Student: The target is D,D-heptose 1,7-bisphosphate phosphatase from a Saprospiraceae bacterium, and the binder is a 65-residue miniprotein.

Target sequence: MKKQISIFLDRDGIINQQIENDYVKSIPEFVFRPDFLSEIQYLANSSNFIIVVTNQQGIGKKRMTQEALQKIHDYMVSETIAVGGRIDAVYHCPHLIDQNCNCRKPKTGMIEQAFKDFPKLKQDILIMIGDSPGDIEAAKSAGLISVGMIKYKNDNRFQDINPDYIIESLAQLRTEVLPAILNN

Starting binder: MSRRRRRRLYRRIFRIYDRVFRFLYRIYFRLRRRGGASSEPIAEFIRRLMARVARRRRFFRRLLA

Predicted complex (target, then binder):
Amino acid sequence: MKKQISIFLDRDGIINQQIENDYVKSIPEFVFRPDFLSEIQYLANSSNFIIVVTNQQGIGKKRMTQEALQKIHDYMVSETIAVGGRIDAVYHCPHLIDQNCNCRKPKTGMIEQAFKDFPKLKQDILIMIGDSPGDIEAAKSAGLISVGMIKYKNDNRFQDINPDYIIESLAQLRTEVLPAILNN
Amino acid sequence: MSRRRRRRLYRRIFRIYDRVFRFLYRIYFRLRRRGGASSEPIAEFIRRLMARVARRRRFFRRLLA
Repeated sequence: MKKQISIFLDRDGIINQQIENDYVKSIPEFVFRPDFLSEIQYLANSSNFIIVVTNQQGIGKKRMTQEALQKIHDYMVSETIAVGGRIDAVYHCPHLIDQNCNCRKPKTGMIEQAFKDFPKLKQDILIMIGDSPGDIEAAKSAGLISVGMIKYKNDNRFQDINPDYIIESLAQLRTEVLPAILNN
Repeated sequence: MSRRRRRRLYRRIFRIYDRVFRFLYRIYFRLRRRGGASSEPIAEFIRRLMARVARRRRFFRRLLA
């Protein structure tokens, strides 16, 4: 039987532009990355599940409410579907780092909740794309293929951890990563 | 109709599409979680409906921007 791919996506720095030293707290502050919008239809058509897992310490810090985050995520999902993409679920961790929860990446609680919600994920080839070492560590701990996103050629953010793949844009999932995985 | 009154109408229509979209997404999630031969075709129908609703939601949001 032919294996299917399912994808876990970080939000900030993968789907939307990060705000330096701040959180996205409202819809006007949520700016899609152009490569996400251009590639998400292909990724949706090439995968069984697309699941977002995001650390959102801004809630624990009281920089935004749960309701504000929900509005942002409803907007994200709506705009994604409007361009022919798909997001099957969104998981977030609202906790402060010092609360020592089980869901904040690099811990795997959000990924484990996705496995509970979608047991068929375990039959798929699973990949995770993130732009921080914590994303890569979470992927490795959960047994996912790890894909690290860098901003520029000499970006050393992953120097102390070894993603299975390093990319500069989501287009490389289509042109390089998925072909390598599927043709093996 | 005045510009102010027209924008109030667009905002009202946007909120309707937004509520419908959020409702459909909850149904979609439950169907995808359940899975199987009976749920997946319905989930795909709901996804296509969500796409139409999302494009209408976006249209009215842009009129208000």

How does the binder sit?

Tutor: Its first helix lays F21, Y25 and F29 across the target from I81 and V77 to F118, while its second follows the target helix bearing S78, E79 and A82. All structures and outcomes here are computed, not measured. Each step modifies the incumbent, the best design so far.

Student: Binder Y25 touches target V77 and hydrogen-bonds to the I87 backbone; binder R58 meets target E79. How would Y25R/R58H fare?

Tutor: It is predicted to fare far worse than the incumbent. R25 forms a salt bridge with target D74, H58 hydrogen-bonds to target E79, and binder F29 loses target A89 and F118. Removing the tyrosine may unsettle its neighbours.

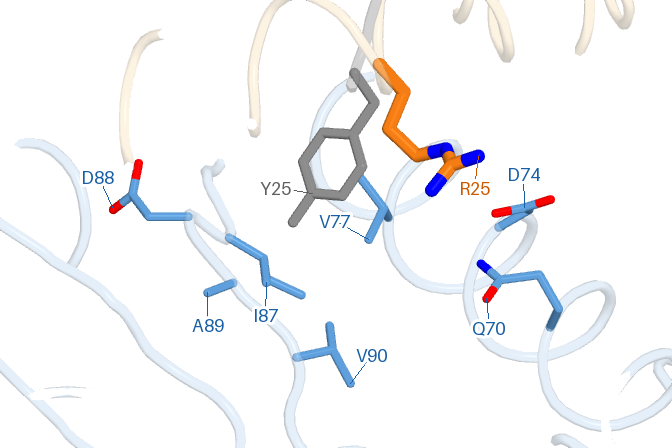
Y25R near target D74, V77 and I87, with the old side chain gray, the new one orange and target residues blue. The close-ups each come from a single predicted structure, whose polar contacts are dashed; the text goes by what most predictions agree on, which may be fewer bonds.

Student: Binder R33 touches target D117, and binder R61 meets target Y75 and pairs with E79. Does binding survive R33M/R61H?

Tutor: Yes, it is predicted to stay about level. M33 reaches target D117 and F118, while H61 only grazes target I27 and Y75. The lost salt bridge seems dispensable.

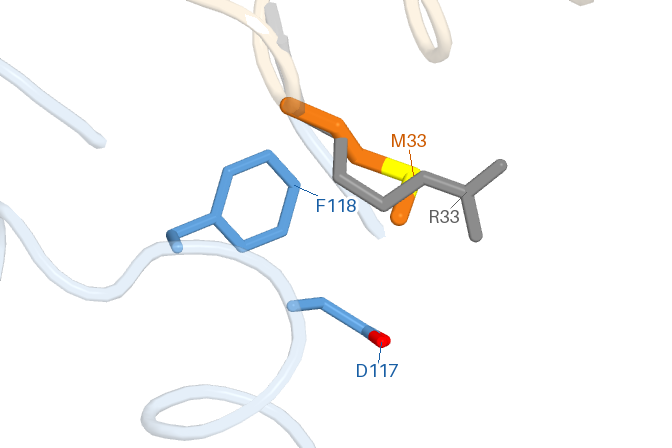
R33M beside target D117 and F118.

Student: Binder F29 touches target A89, D117 and F118. Binder R32 bonds to target N48's backbone, meets F49 and pairs with D88. Is F29I/R32V neutral?

Tutor: No, it is predicted to be very detrimental. I29 merely brushes target D88, and V32 touches target F49 and F118. These shorter side chains probably cannot replace the ring's reach and arginine's polar bonds.

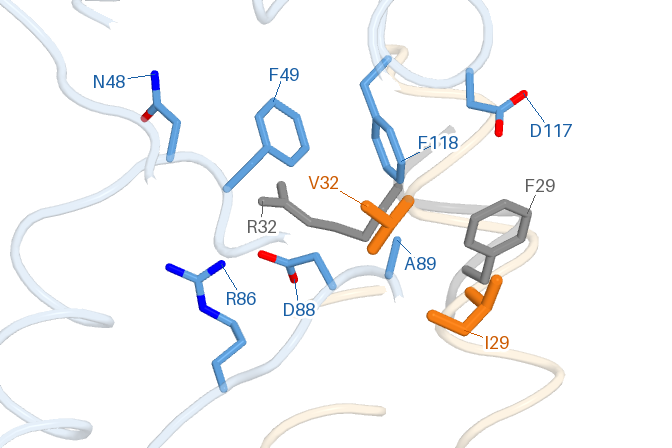
F29I/R32V among target N48, F49, D88 and F118.

Student: Binder F21 covers target V77, S78 and I81; binder R55 touches target A82. Would F21R/R55I hold more firmly?

Tutor: No, far less firmly in the prediction, which finds no reliable placement. Putting a charge on that largely nonpolar patch is a plausible cause, though R55I could contribute.

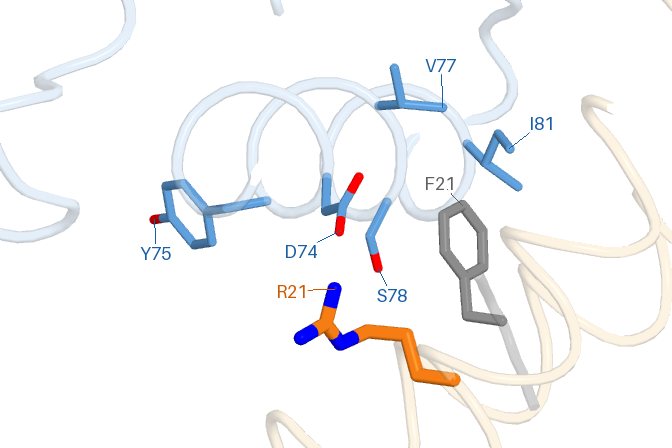
F21R near target V77, S78 and I81.

Student: Binder F29 lies by target F118, R33 by target D117, and A54 by target S78 and A82. Could F29Y/R33H/A54Y boost binding?

Tutor: No, it is predicted to reduce binding sharply. The binder docks differently, with Y29 bonding to target N45, H33 to target Q41, and Y54 touching target V77. Perhaps tyrosine is too bulky for alanine's place.

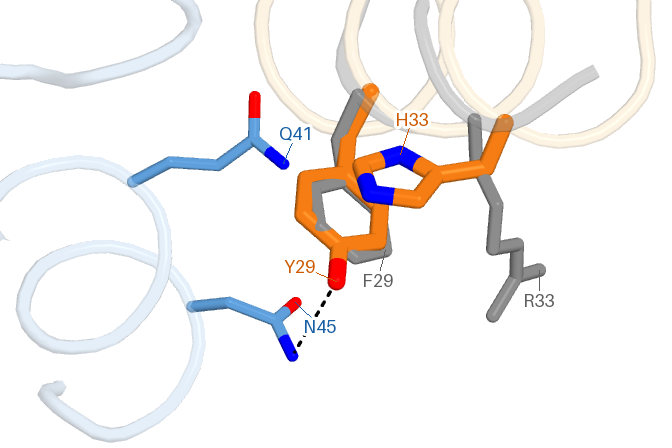
F29Y/R33H near target Q41 and N45, with the old binder laid onto the new pose.

Student: Binder Y28 hydrogen-bonds to target D88, P41 has no lasting target contact, and R58 meets target E79. Does Y28F/P41A/R58H leave affinity unchanged?

Tutor: No, predicted affinity rises, making this the incumbent. F28 rests against target R86, H58 hydrogen-bonds to target E79, and A41 stays off the target. Alanine might steady the binder's second helix, but no substitution can take sole credit. The presence of R58H here points to Y25R as the first step's problem.

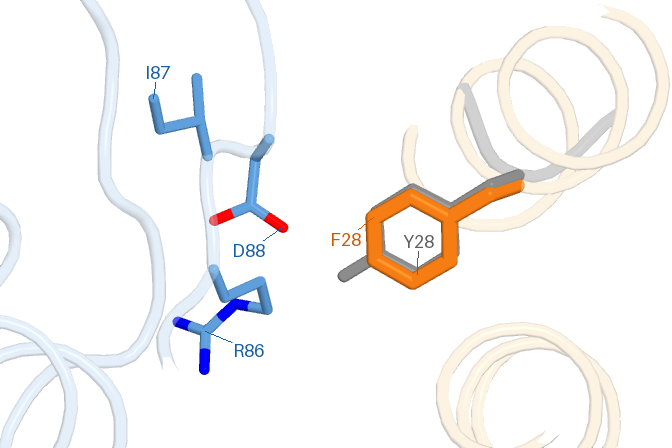
Y28F beside target R86, I87 and D88.

Student: Binder R32 pairs with target D88, E40 has no regular partner, and A54 nestles against target S78, I81 and A82. How would R32Q/E40M/A54L fare?

Tutor: It is expected to do far worse, and no dependable pose emerges. Glutamine cannot keep the salt bridge and leucine may crowd the target helix; either could be responsible.

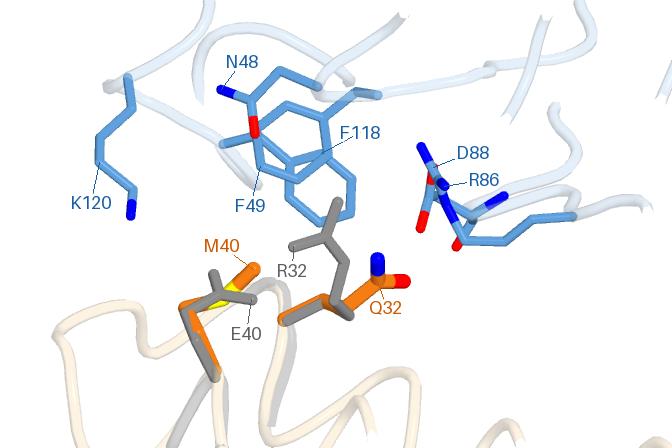
R32Q/E40M laid onto the earlier pose, near target N48, F49, D88 and K120.

Student: Binder Y25 contacts target V77 and I87, F28 target R86, and A54 the target helix. Does binding survive Y25R/F28W/A54N?

Tutor: No, it is predicted to weaken greatly, leaving the placement uncertain. Losing the tyrosine and enlarging position 54 both echo earlier setbacks, so tryptophan's own effect is unclear.

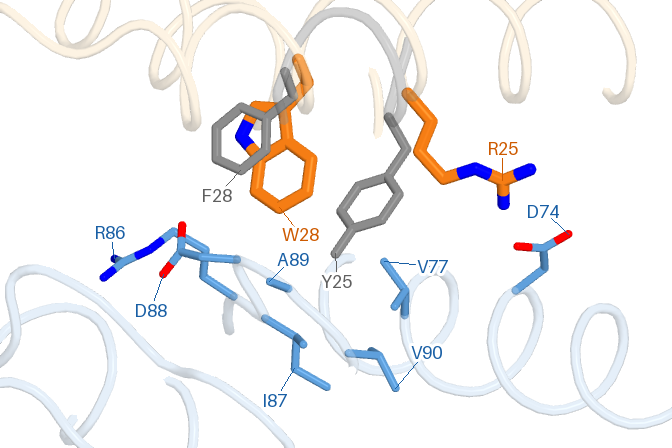
Y25R/F28W near target V77, R86 and I87.

Student: Binder F21 covers target V77, S78 and I81, R55 touches target A82, and H58 bonds to target E79. Is F21T/R55F/H58L neutral?

Tutor: No, it is computed to be very harmful, with no trustworthy pose. Threonine probably covers too little of the patch, although both F21 variants also replace R55, which blurs the cause.

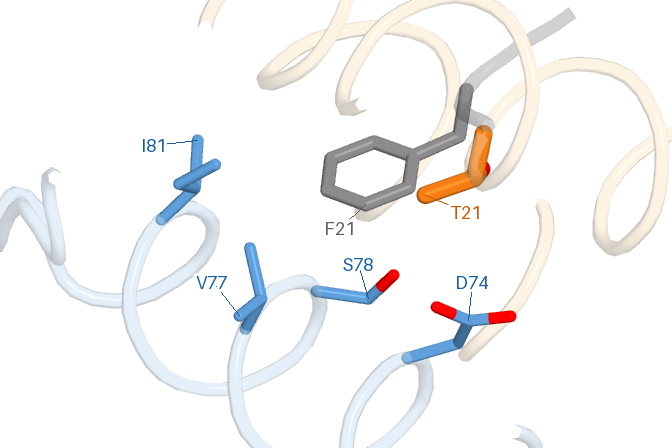
F21T beside target V77, S78 and I81.

Student: Binder R33 touches target D117, A54 the target helix, and R61 target Y75. Would R33H/A54S/R61F grip more firmly?

Tutor: No, the predicted grip is about the same. H33 bonds to target D117's backbone, F61 meets target I27 and Y75, and S54 hydrogen-bonds to target S78. Serine seems small enough to fit, though the extra bonds bring no net gain.

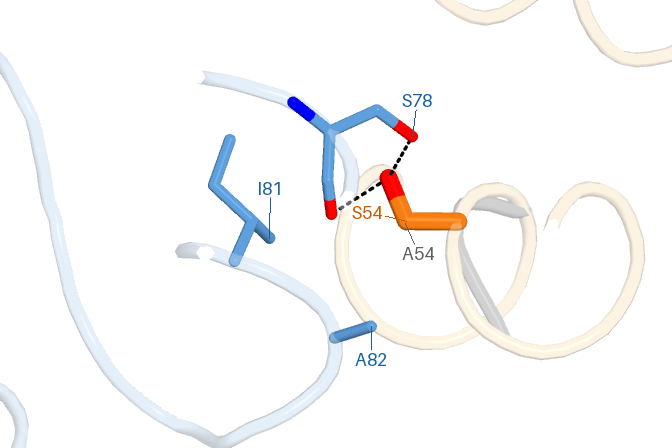
A54S against target S78, I81 and A82.

Student: Binder R33 touches target D117, and R47 skims target R86. Could R33A/R47F boost binding?

Tutor: Yes, it is predicted to, and this becomes the incumbent. A33 touches target F118, F47 lies against target I81 and R86, and binder Y25 gains a bond to target A89's backbone. Trading a positive charge near R86 for a nonpolar ring plausibly helps, but neither substitution appears alone.

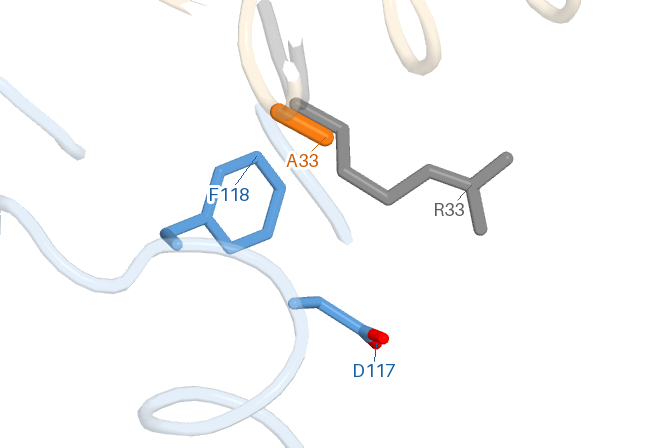
R33A beside target D117 and F118.

Student: Binder F14 has no stable target contact, R22 touches target D74, and Y25 bonds to the target backbone from I87 to A89. Does F14Y/R22H/Y25R leave affinity intact?

Tutor: No, predicted affinity drops steeply. Y14 stays clear, H22 and R25 both engage target D74, and binder A54 and R55 lose target A82. A salt bridge seems a poor replacement for the tyrosine's contacts.

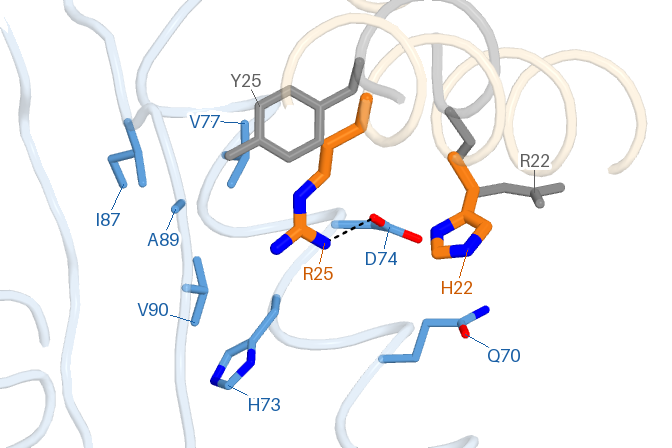
R22H/Y25R near target Q70, H73, D74 and V77.

Student: Binder Y25 has those backbone bonds and touches target V77; A51 just brushes target I81. How would Y25W/A51V fare?

Tutor: It is modelled as on par with the incumbent. W25 spreads over target V77 and I87 through A89 without the hydrogen bonds. V51 meets target I81, which binder M50 loses. A broad aromatic ring may matter more than the hydroxyl, unless valine is compensating.

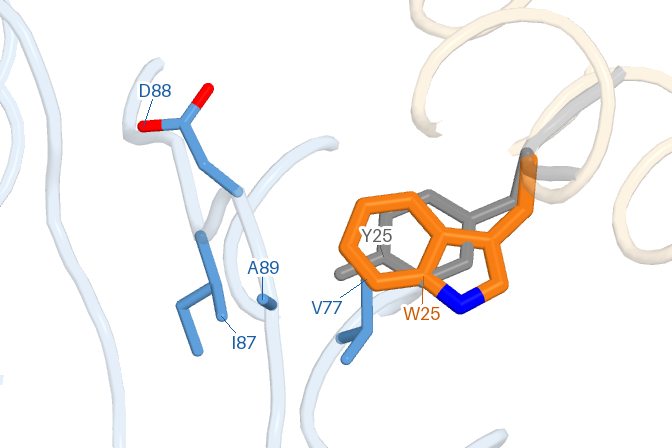
Y25W against target V77, I87, D88 and A89.

Student: Binder Y25 spans target V77 to A89, and F29 touches target A89, D117 and F118. Does binding survive Y25R/F29T?

Tutor: No, it is expected to weaken severely. R25 again pairs with target D74, and T29 bonds to target D88's backbone. Binder D18 also ends up near the similarly charged target D74. The new polar bonds apparently cannot offset losing both rings.

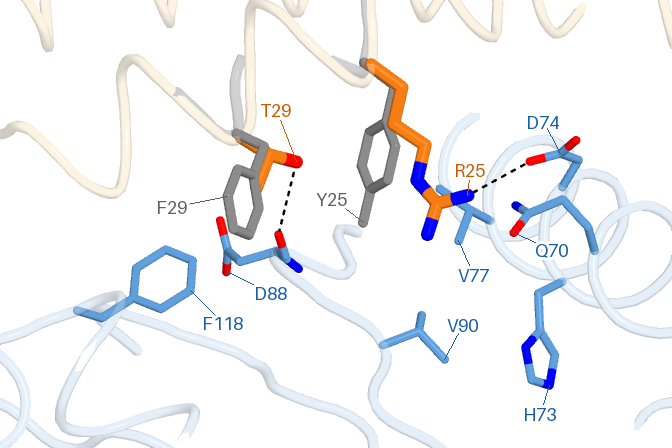
Y25R/F29T among target D74, V77, D88 and F118.

Student: Binder R22 touches target D74, while F45 makes no consistent target contact. Is R22H/F45E neutral?

Tutor: No, it is predicted to be detrimental. H22 hydrogen-bonds to target D74, E45 stays off the target, and binder M50 loses target I81. The contacts don't clearly explain the decline; F45 may support the binder's own fold.

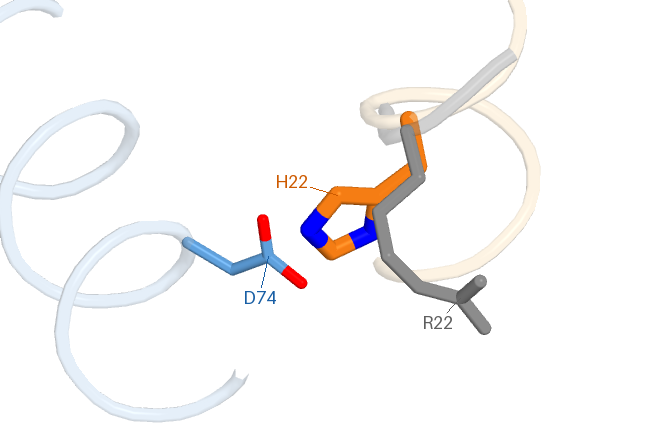
R22H beside target D74.

Student: Which design comes out best?

Tutor: The one carrying Y28F/R33A/P41A/R47F/R58H, predicted to bind better than the start, with a confidently modelled interface.

Final binder: MSRRRRRRLYRRIFRIYDRVFRFLYRIFFRLRARGGASSEAIAEFIFRLMARVARRRHFFRRLLA

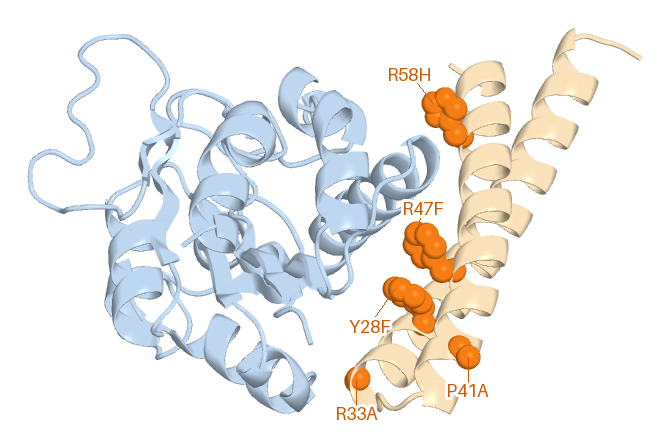
The final complex, with the target pale blue, the binder pale orange and side chains differing from the start as orange spheres.

Student: What does this target want from a binder?

Tutor: Substitutions come in groups, so each preference is an inference. The predictions favor aromatic binder residues: F21 over target V77 and I81, tyrosine or tryptophan at 25 beside the target's I87 to A89, and F29 against target F118. They favor keeping binder R32 for target D88, and a small alanine or serine at 54 against the target helix. Binder F28 and F47 near target R86, and H58 at target E79, belong to the improved combinations, while binder positions 33 and 61 tolerate variety.

They disfavor arginine at binder positions 21 and 25, smaller side chains at 29, anything larger than serine at 54, and giving up aromatic coverage for a new hydrogen bond or salt bridge.